Researcher: One glutamate on this target stands out, because a single binder loop grips it by charge, by hydrogen bonds and by close packing. The target is a tetratricopeptide repeat protein from bacteria, perhaps one domain of it, and such helical repeats commonly serve as docking surfaces for other proteins. The binder is a nanobody. Residues are numbered sequentially along each chain.

Target sequence: MIKTDPENALFHYMLGLEYLKAEHSGKAVEPLRESIRIKPDYSAAYRELGKALEKEEQTSEAIEIYEKGIDVAEEQGDLQTAKEMRVFVKRLHKK

Starting binder sequence: EVQLVESGGGVVQPGGSLRLSCVASRIDVKKYVMAWYRQTPGNQRDWLATIITERSKTYADSVKGRFTVSRDNAKNTVYLQMNSLRPEDTALYYCRDQNNGYWGQGTLVTVSS

Which glutamate is it, and what surrounds it?

Modeller: It is target Glu64. Binder Arg55, in CDR2, forms a salt bridge with it and also a hydrogen bond through its backbone, while binder Thr53 adds another hydrogen bond. Nearby, binder Ser56 hydrogen-bonds to target Arg33 and Glu61, and binder Ile52 packs against target Arg33 and Ile36. CDR1 supplies backbone hydrogen bonds to target Lys68, and binder Val33 and Asn99 rest on target Pro40. Everything here, structures and binding outcomes alike, is computed; nothing has been measured.

Researcher: Take the starting design as the reference. The first candidate is E54S, in CDR2. Glu54 makes only slight contact with target Glu64. What is the predicted binding outcome of E54S?

Modeller: A large reduction, so the reference stays. The model finds no reliable placement for Ser54, so its new contacts can't be read. The old contacts don't explain the loss either: removing a negative charge near target Glu64 might have been expected to help.

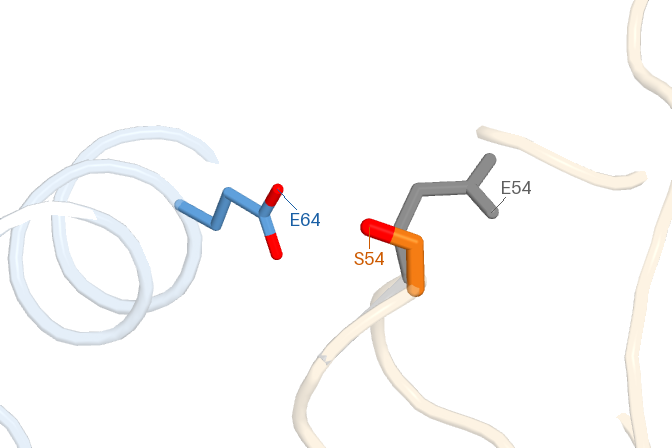
E54S beside target Glu64, with the old side chain in gray, the new one in orange and the target's residue in blue. Each close-up shows one of several predicted models, with close polar atoms joined by dashes; only those that persist from model to model count as bonds in the text.

Researcher: The next candidate combines four CDR2 edits: T53H, E54R, K57W and T58W. Thr53 hydrogen-bonds to target Glu64 and packs on Glu64, Ile65 and Lys68. Thr58 hydrogen-bonds to target Glu30, while Glu54 and Lys57 lightly touch target Glu64 and Arg33. Which describes this variant better, a stronger predicted binder than the reference or a weaker one?

Modeller: A much weaker one, by prediction, and the reference is unchanged. None of the four new side chains settles into a trustworthy position. Two small threonines give way to much larger aromatic or ring-bearing residues, so crowding is a plausible cause, but the edits can't be separated.

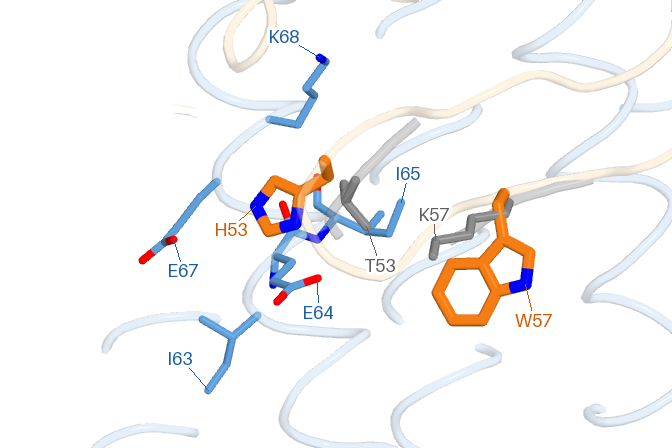
T53H and K57W, laid onto the earlier pose, near target Ile63, Glu64, Ile65, Glu67 and Lys68.

Researcher: Now Y32T in CDR1 with T53S, S56M and T58N in CDR2. Tyr32 gives a backbone hydrogen bond to target Lys68. Thr53 has the Glu64 bond and packing just described, Ser56 bonds to target Arg33 and Glu61 while packing on Glu61 and Ile65, and Thr58 bonds to target Glu30. Is predicted binding better or worse with this variant?

Modeller: Much worse, most likely, and the reference holds. The new contacts are unresolved at all four positions. Met56 can't offer the hydroxyl that Ser56 uses, which may contribute, though the blame could lie with any of the edits or their combination.

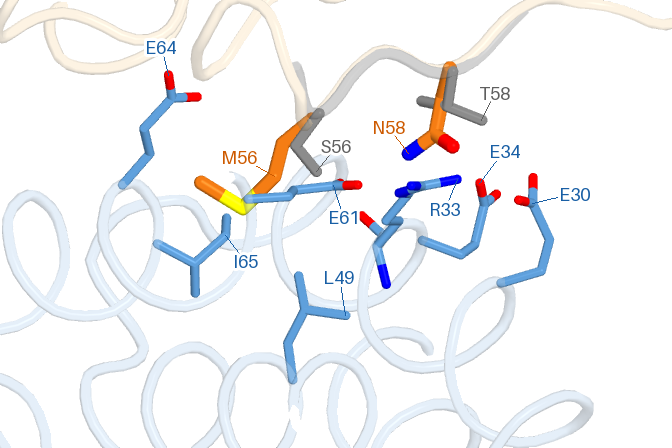
S56M and T58N, laid onto the earlier pose, near target Glu30, Arg33, Glu34, Leu49, Glu61, Glu64 and Ile65.

Researcher: Suppose K30R, Y32S, I52L and S56T are present together. Lys30 and Tyr32 each make a backbone hydrogen bond to target Lys68. Ile52 does too, besides packing on target Arg33 and Ile36, and Ser56 holds target Arg33 and Glu61. Would this become a poorer binder in the model?

Modeller: Yes, a far poorer one is predicted, so the edits are dropped. No dependable arrangement emerges for the new residues. Three of the swaps are chemically mild, but Y32S removes a large aromatic side chain, which may matter. The group doesn't isolate it.

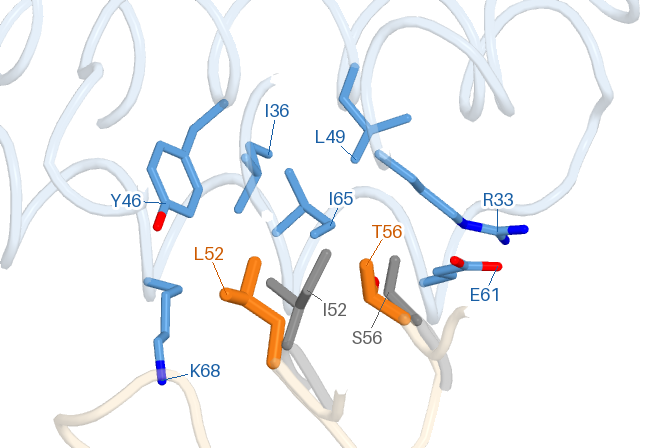
I52L and S56T, laid onto the earlier pose, near target Arg33, Ile36, Tyr46, Leu49, Glu61, Ile65 and Lys68.

Researcher: The next candidate is a single CDR3 edit, Q98E. Gln98 lies lightly against target Arg37 and Pro40. Would you expect the edit to help this binder engage the target?

Modeller: Yes, it should help greatly, according to the prediction. Q98E is carried forward, and the reference now has Glu98. The new side chain keeps the same light contacts with target Arg37 and Pro40, and binder Ile52 gains packing on target Lys68. A negative charge near positive Arg37 is a likely reason, although no salt bridge is seen.

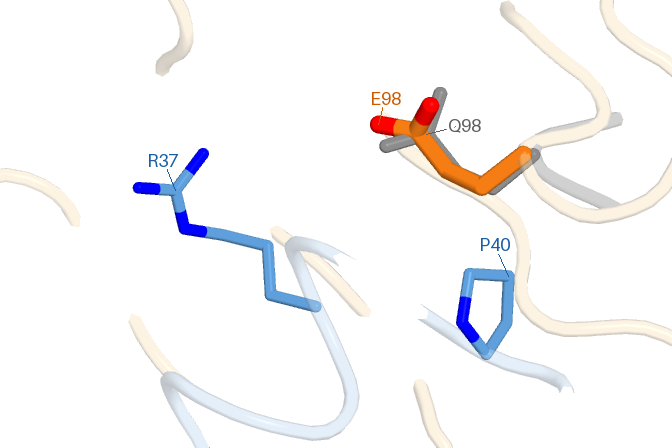
Q98E near target Arg37 and Pro40.

Researcher: On that reference, consider T50V and S56G in CDR2 with R96K and N99P in CDR3. Thr50 packs on target Arg37, Ser56 bonds to target Arg33 and Glu61, Arg96 grazes target Thr4, and Asn99 packs on target Pro40. What is the predicted binding outcome?

Modeller: A large reduction; the Glu98 design remains the reference. The modelled positions of the replacements are too uncertain to interpret. Gly56 has no side chain with which to replace serine's hydrogen bonds, a likely handicap, but three other edits accompany it.

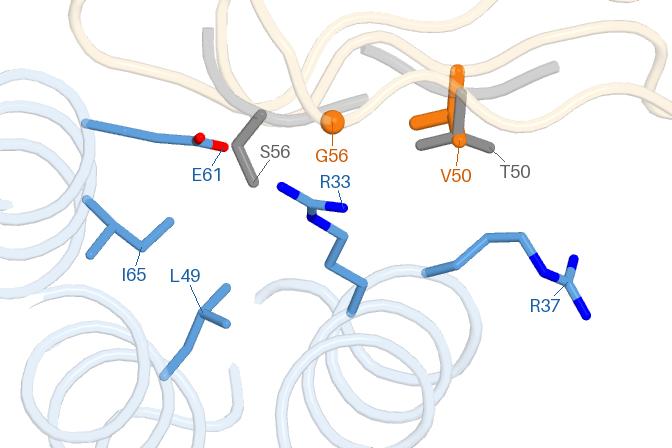
S56G and T50V near target Arg33, Arg37, Leu49, Glu61 and Ile65.

Researcher: Another four-edit candidate has V33Y, I52P, T53V and R96M. Val33 packs on target Pro40, and Ile52 on target Arg33, Ile36 and Lys68. Thr53 hydrogen-bonds to target Glu64, and Arg96 lightly touches target Thr4. Is this a stronger predicted binder than the reference, or a weaker one?

Modeller: A far weaker one is predicted, and nothing is carried forward. The replacement contacts remain undefined. Val53 lacks the hydroxyl of threonine, so losing the link to target Glu64 is one possible cause among several.

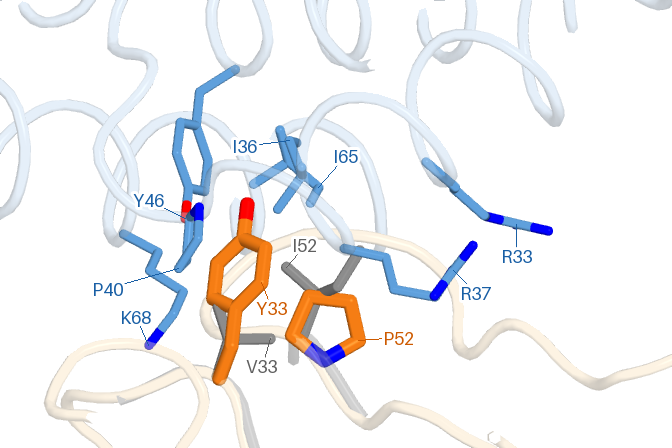
I52P and V33Y, laid onto the earlier pose, near target Arg33, Ile36, Arg37, Pro40, Tyr46, Ile65 and Lys68.

Researcher: Next comes K30I alone, in CDR1, where Lys30 makes a backbone hydrogen bond to target Lys68. Does predicted binding get better or worse?

Modeller: Much worse, most likely, so Lys30 stays in the reference. Yet Ile30 keeps the backbone hydrogen bond to target Lys68. The only listed loss is binder Ile52's packing on that same lysine, and this alone doesn't convincingly explain so large a drop.

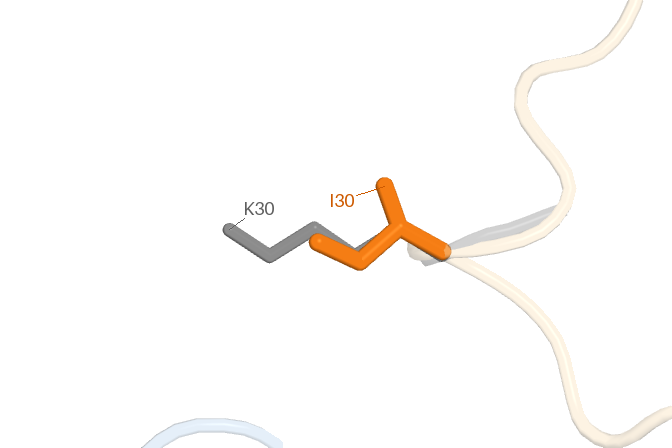
K30I, with no target residue close enough to be drawn.

Researcher: Suppose E54G is present on its own. Glu54 still makes only slight contact with target Glu64. Would the binder become a poorer one in the model?

Modeller: Yes, a far poorer one is predicted, and Glu54 is retained. Gly54 has no well-defined modelled contacts. As with E54S, the faint contact at this position doesn't account for the size of the effect.

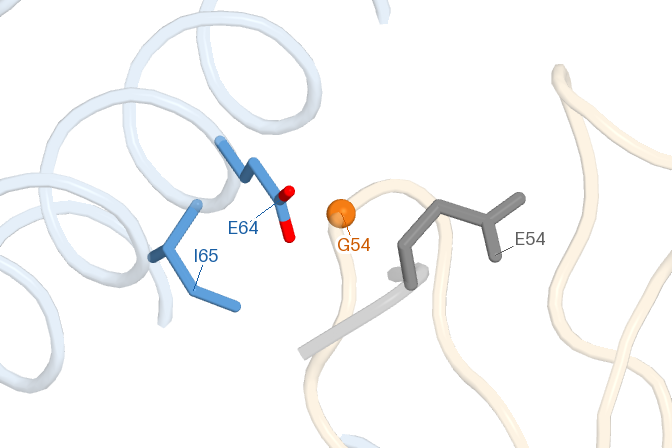
E54G, laid onto the earlier pose, near target Glu64 and Ile65.

Researcher: I52L now appears alone. Ile52 packs on target Arg33, Ile36 and Lys68. Would you expect this edit to help engagement?

Modeller: No, it should hinder engagement strongly, by prediction, and Ile52 remains. Leu52 can't be placed with confidence. Leucine matches isoleucine in size and is also nonpolar, so the different branching of the side chain is the likely suspect.

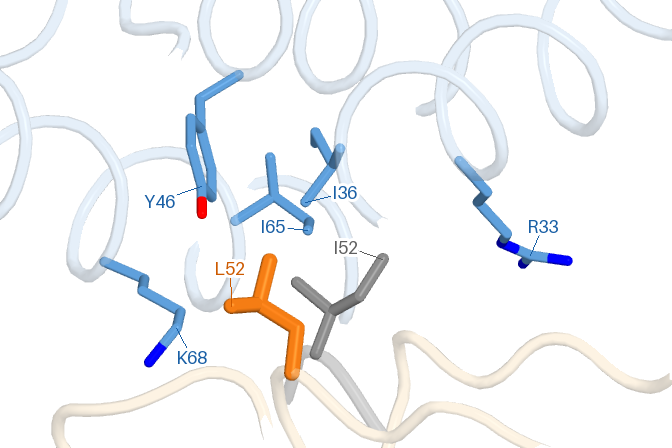
I52L, laid onto the earlier pose, near target Arg33, Ile36, Tyr46, Ile65 and Lys68.

Researcher: Now four edits within CDR2: I52F, R55H, S56G and Y59R. Ile52 has the packing just described. Arg55 has its salt bridge and backbone hydrogen bond to target Glu64, and packs on target Ser60, Glu61 and Glu64. Ser56 bonds to target Arg33 and Glu61, while Tyr59 has no steady target contact. What is the predicted binding outcome?

Modeller: A large reduction, leaving the reference as it was. The model doesn't settle the new interface. Histidine is less reliably positive than arginine, so a weaker attraction to target Glu64 may contribute, but the result belongs to the whole group.

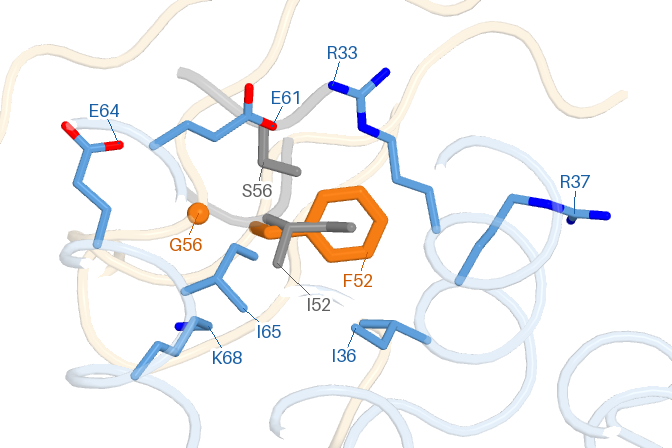
I52F and S56G, laid onto the earlier pose, near target Arg33, Ile36, Arg37, Glu61, Glu64, Ile65 and Lys68.

Researcher: Y32T is next, by itself. In the current reference, Tyr32 has only a light contact with target Lys68, without the hydrogen bond seen at the start. Is this variant a stronger predicted binder, or a weaker one?

Modeller: A much weaker one is predicted, so Tyr32 stays. Thr32 has no clear modelled contacts. Since the old contact is so light, the loss may come from removing a bulky aromatic residue that helps support the loop, though that is an inference.

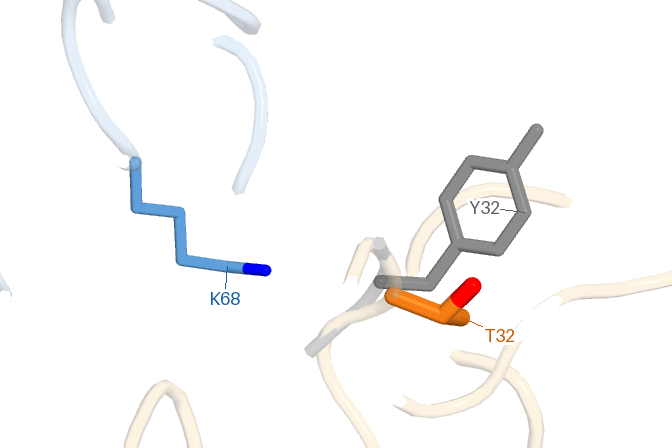
Y32T, laid onto the earlier pose, near target Lys68.

Researcher: Consider S56I alone. Ser56 hydrogen-bonds to target Arg33 and Glu61 and packs on Glu61 and Ile65. Is predicted binding better or worse with it?

Modeller: Much worse, most likely, and Ser56 is kept. Here the new contacts are visible: Ile56 packs on target Arg33, Glu61 and Ile65, but both of serine's hydrogen bonds are gone. Binder Thr58 also loses its hydrogen bond to target Glu30 and its packing on Arg33. Ile52 gains a backbone hydrogen bond to target Lys68 but loses its packing there. A nonpolar side chain probably can't repay the polar contacts lost.

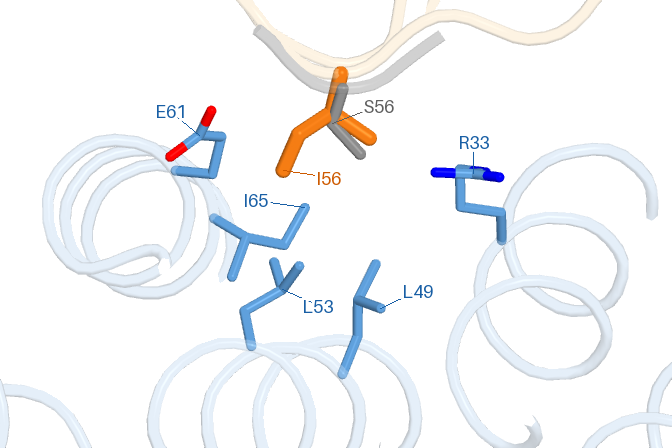
S56I near target Arg33, Leu49, Leu53, Glu61 and Ile65.

Researcher: The next candidate joins K30E, E54V, T58I and E98S. Lys30 has its backbone bond to target Lys68, and Glu54 lightly touches target Glu64. Thr58 hydrogen-bonds to target Glu30 and packs on Arg33, and Glu98 lightly touches target Arg37 and Pro40. Suppose all four are present: a poorer binder in the model?

Modeller: No, a better one is predicted, by a plain margin. All four edits are carried forward. Ile58 gives up the hydrogen bond but packs on target Glu30, Arg33, Glu34 and Arg37, and that broader packing is a likely contributor. Glu30 keeps the backbone bond, Val54 still only grazes target Glu64, and Ser98 touches only Pro40. Ile52 loses its packing on target Lys68. The gain can't be assigned to any one edit.

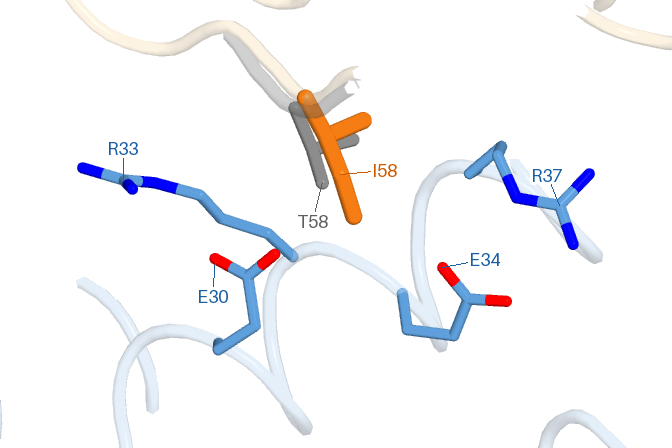
T58I near target Glu30, Arg33, Glu34 and Arg37.

Researcher: On this updated reference, take V33L, I52L, S56R and N99D. Val33 and Asn99 pack on target Pro40, Ile52 packs on target Arg33 and Ile36, and Ser56 bonds to target Arg33 and Glu61. Would you expect the set to help engagement?

Modeller: No, it should hinder engagement severely, by prediction, and the reference is unchanged. The model gives no firm view of the replacements. Arg56 puts a large positive side chain near target Arg33, so repulsion or crowding is possible. I52L also lowered predicted binding when tested alone on the earlier reference.

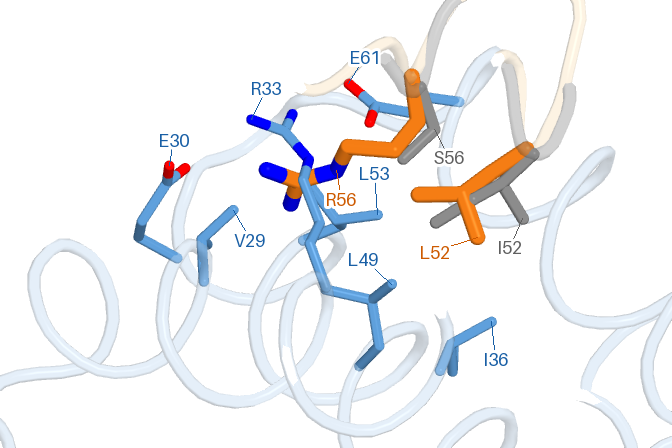
S56R and I52L, laid onto the earlier pose, near target Val29, Glu30, Arg33, Ile36, Leu49, Leu53 and Glu61.

Researcher: Now T50V, I52G, R55N and S56R, all in CDR2. Thr50 packs on target Arg37, and Ile52 on target Arg33 and Ile36. Arg55 holds target Glu64 by salt bridge and backbone hydrogen bond, and Ser56 bonds to target Arg33 and Glu61. What is the predicted binding outcome?

Modeller: A large reduction, and none of the edits is kept. The new contacts stay unresolved. Asn55 is uncharged and can't form the salt bridge to target Glu64, while Gly52 has no side chain to pack. Either could contribute, but neither is isolated.

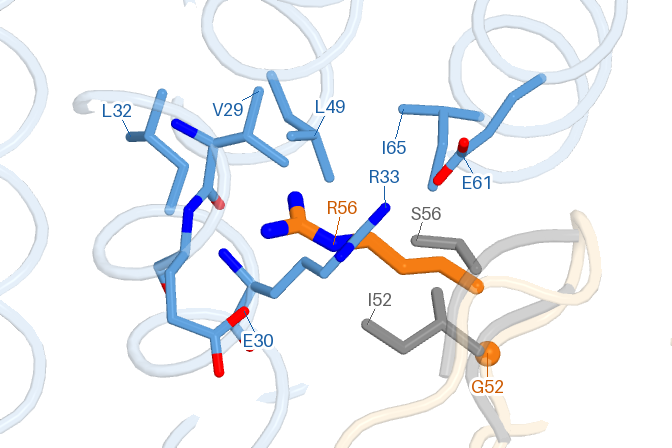
S56R and I52G, laid onto the earlier pose, near target Val29, Glu30, Leu32, Arg33, Leu49, Glu61 and Ile65.

Researcher: Another set is E30D and K31D in CDR1 with V54I and S56A in CDR2. Glu30 and Lys31 make backbone hydrogen bonds to target Lys68, Val54 grazes target Glu64, and Ser56 bonds to target Arg33 and Glu61. Is this a stronger predicted binder than the reference, or a weaker one?

Modeller: A far weaker one is predicted, so the reference remains. No replacement has a dependable modelled contact. Ala56 lacks the hydroxyl of serine, which is a reasonable partial explanation, but the other three edits may matter as much.

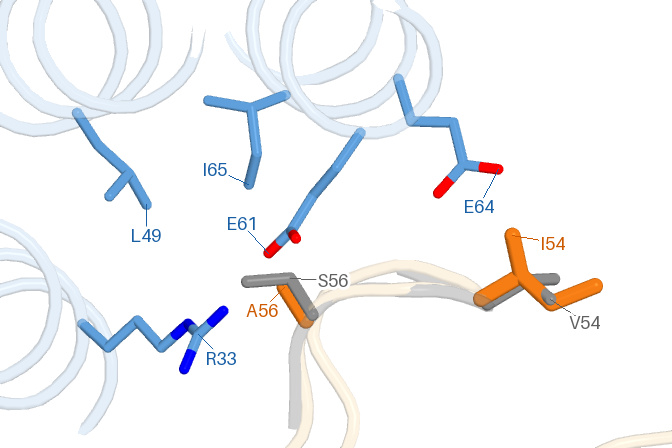
S56A and V54I, laid onto the earlier pose, near target Arg33, Leu49, Glu61, Glu64 and Ile65.

Researcher: Finally, D28I in CDR1. Asp28 has no steady contact with the target. Does predicted binding get better or worse?

Modeller: Most likely neither, so Asp28 is retained. Ile28 also makes no steady target contact. Binder Ile52 regains packing on target Lys68, but without a meaningful predicted benefit. A position away from the interface would plausibly have little influence.

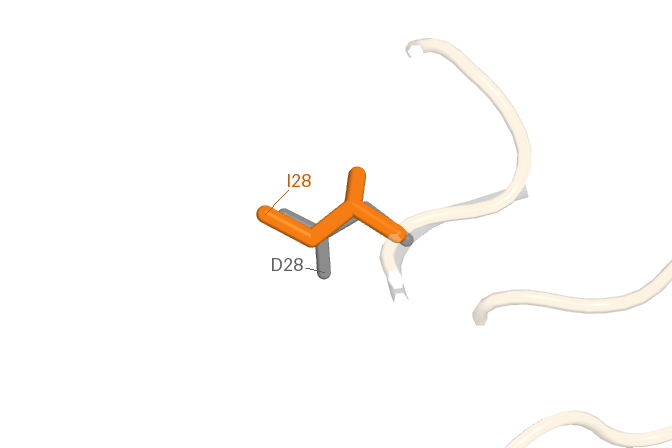
D28I, with no target residue close enough to be drawn.

Researcher: Which design is best overall?

Modeller: The one with K30E, E54V, T58I and Q98S relative to the start. It is predicted to bind far better than the starting design, with a confidently modelled interface.

Final binder sequence: EVQLVESGGGVVQPGGSLRLSCVASRIDVEKYVMAWYRQTPGNQRDWLATIITVRSKIYADSVKGRFTVSRDNAKNTVYLQMNSLRPEDTALYYCRDSNNGYWGQGTLVTVSS

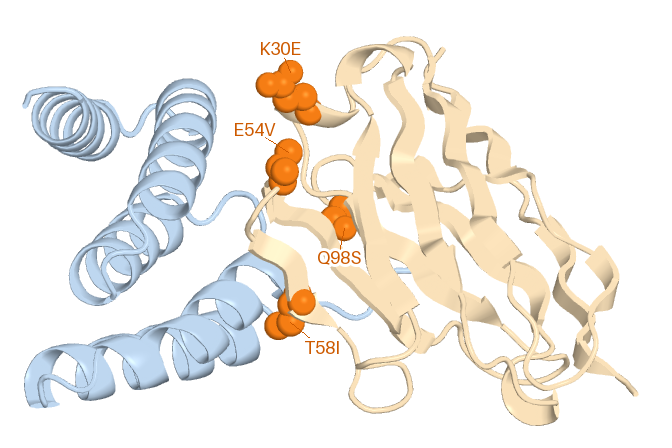
The whole final complex, with the target in pale blue, the binder in pale orange and the side chains that differ from the start as orange spheres.

Researcher: What does this target want from a binder?

Modeller: The predictions favor a CDR2 that matches charge, polarity and shape. Position 56 favors serine, which bonds to target Arg33 and Glu61; isoleucine fails alone, and every other replacement fails within a group. Position 52 favors isoleucine against target Arg33 and Ile36, and even leucine alone is costly. Arg55 suits acidic Glu64, and Thr53 adds a hydrogen bond there, but their replacements were tried only in groups.

At position 58, a nonpolar isoleucine looks promising across target Glu30, Arg33, Glu34 and Arg37, though its benefit isn't isolated. Tyr32 is best kept despite its light contact. Val33 and Asn99 cover target Pro40, and the groups that change them do poorly.

Positions 30, 54 and 98 call for more caution. Glutamate at 98 helps alone, yet serine sits in the better final combination. Isoleucine at 30 and serine or glycine at 54 hurt alone, while Glu30 and Val54 are accepted together in the final design. Above all, the predictions advise against giving up Ser56's polar contacts for greasy bulk, or treating Ile52 as interchangeable with similar residues. Packing of Ile52 on target Lys68 is a poor guide by itself, since it comes and goes without tracking the predicted outcome.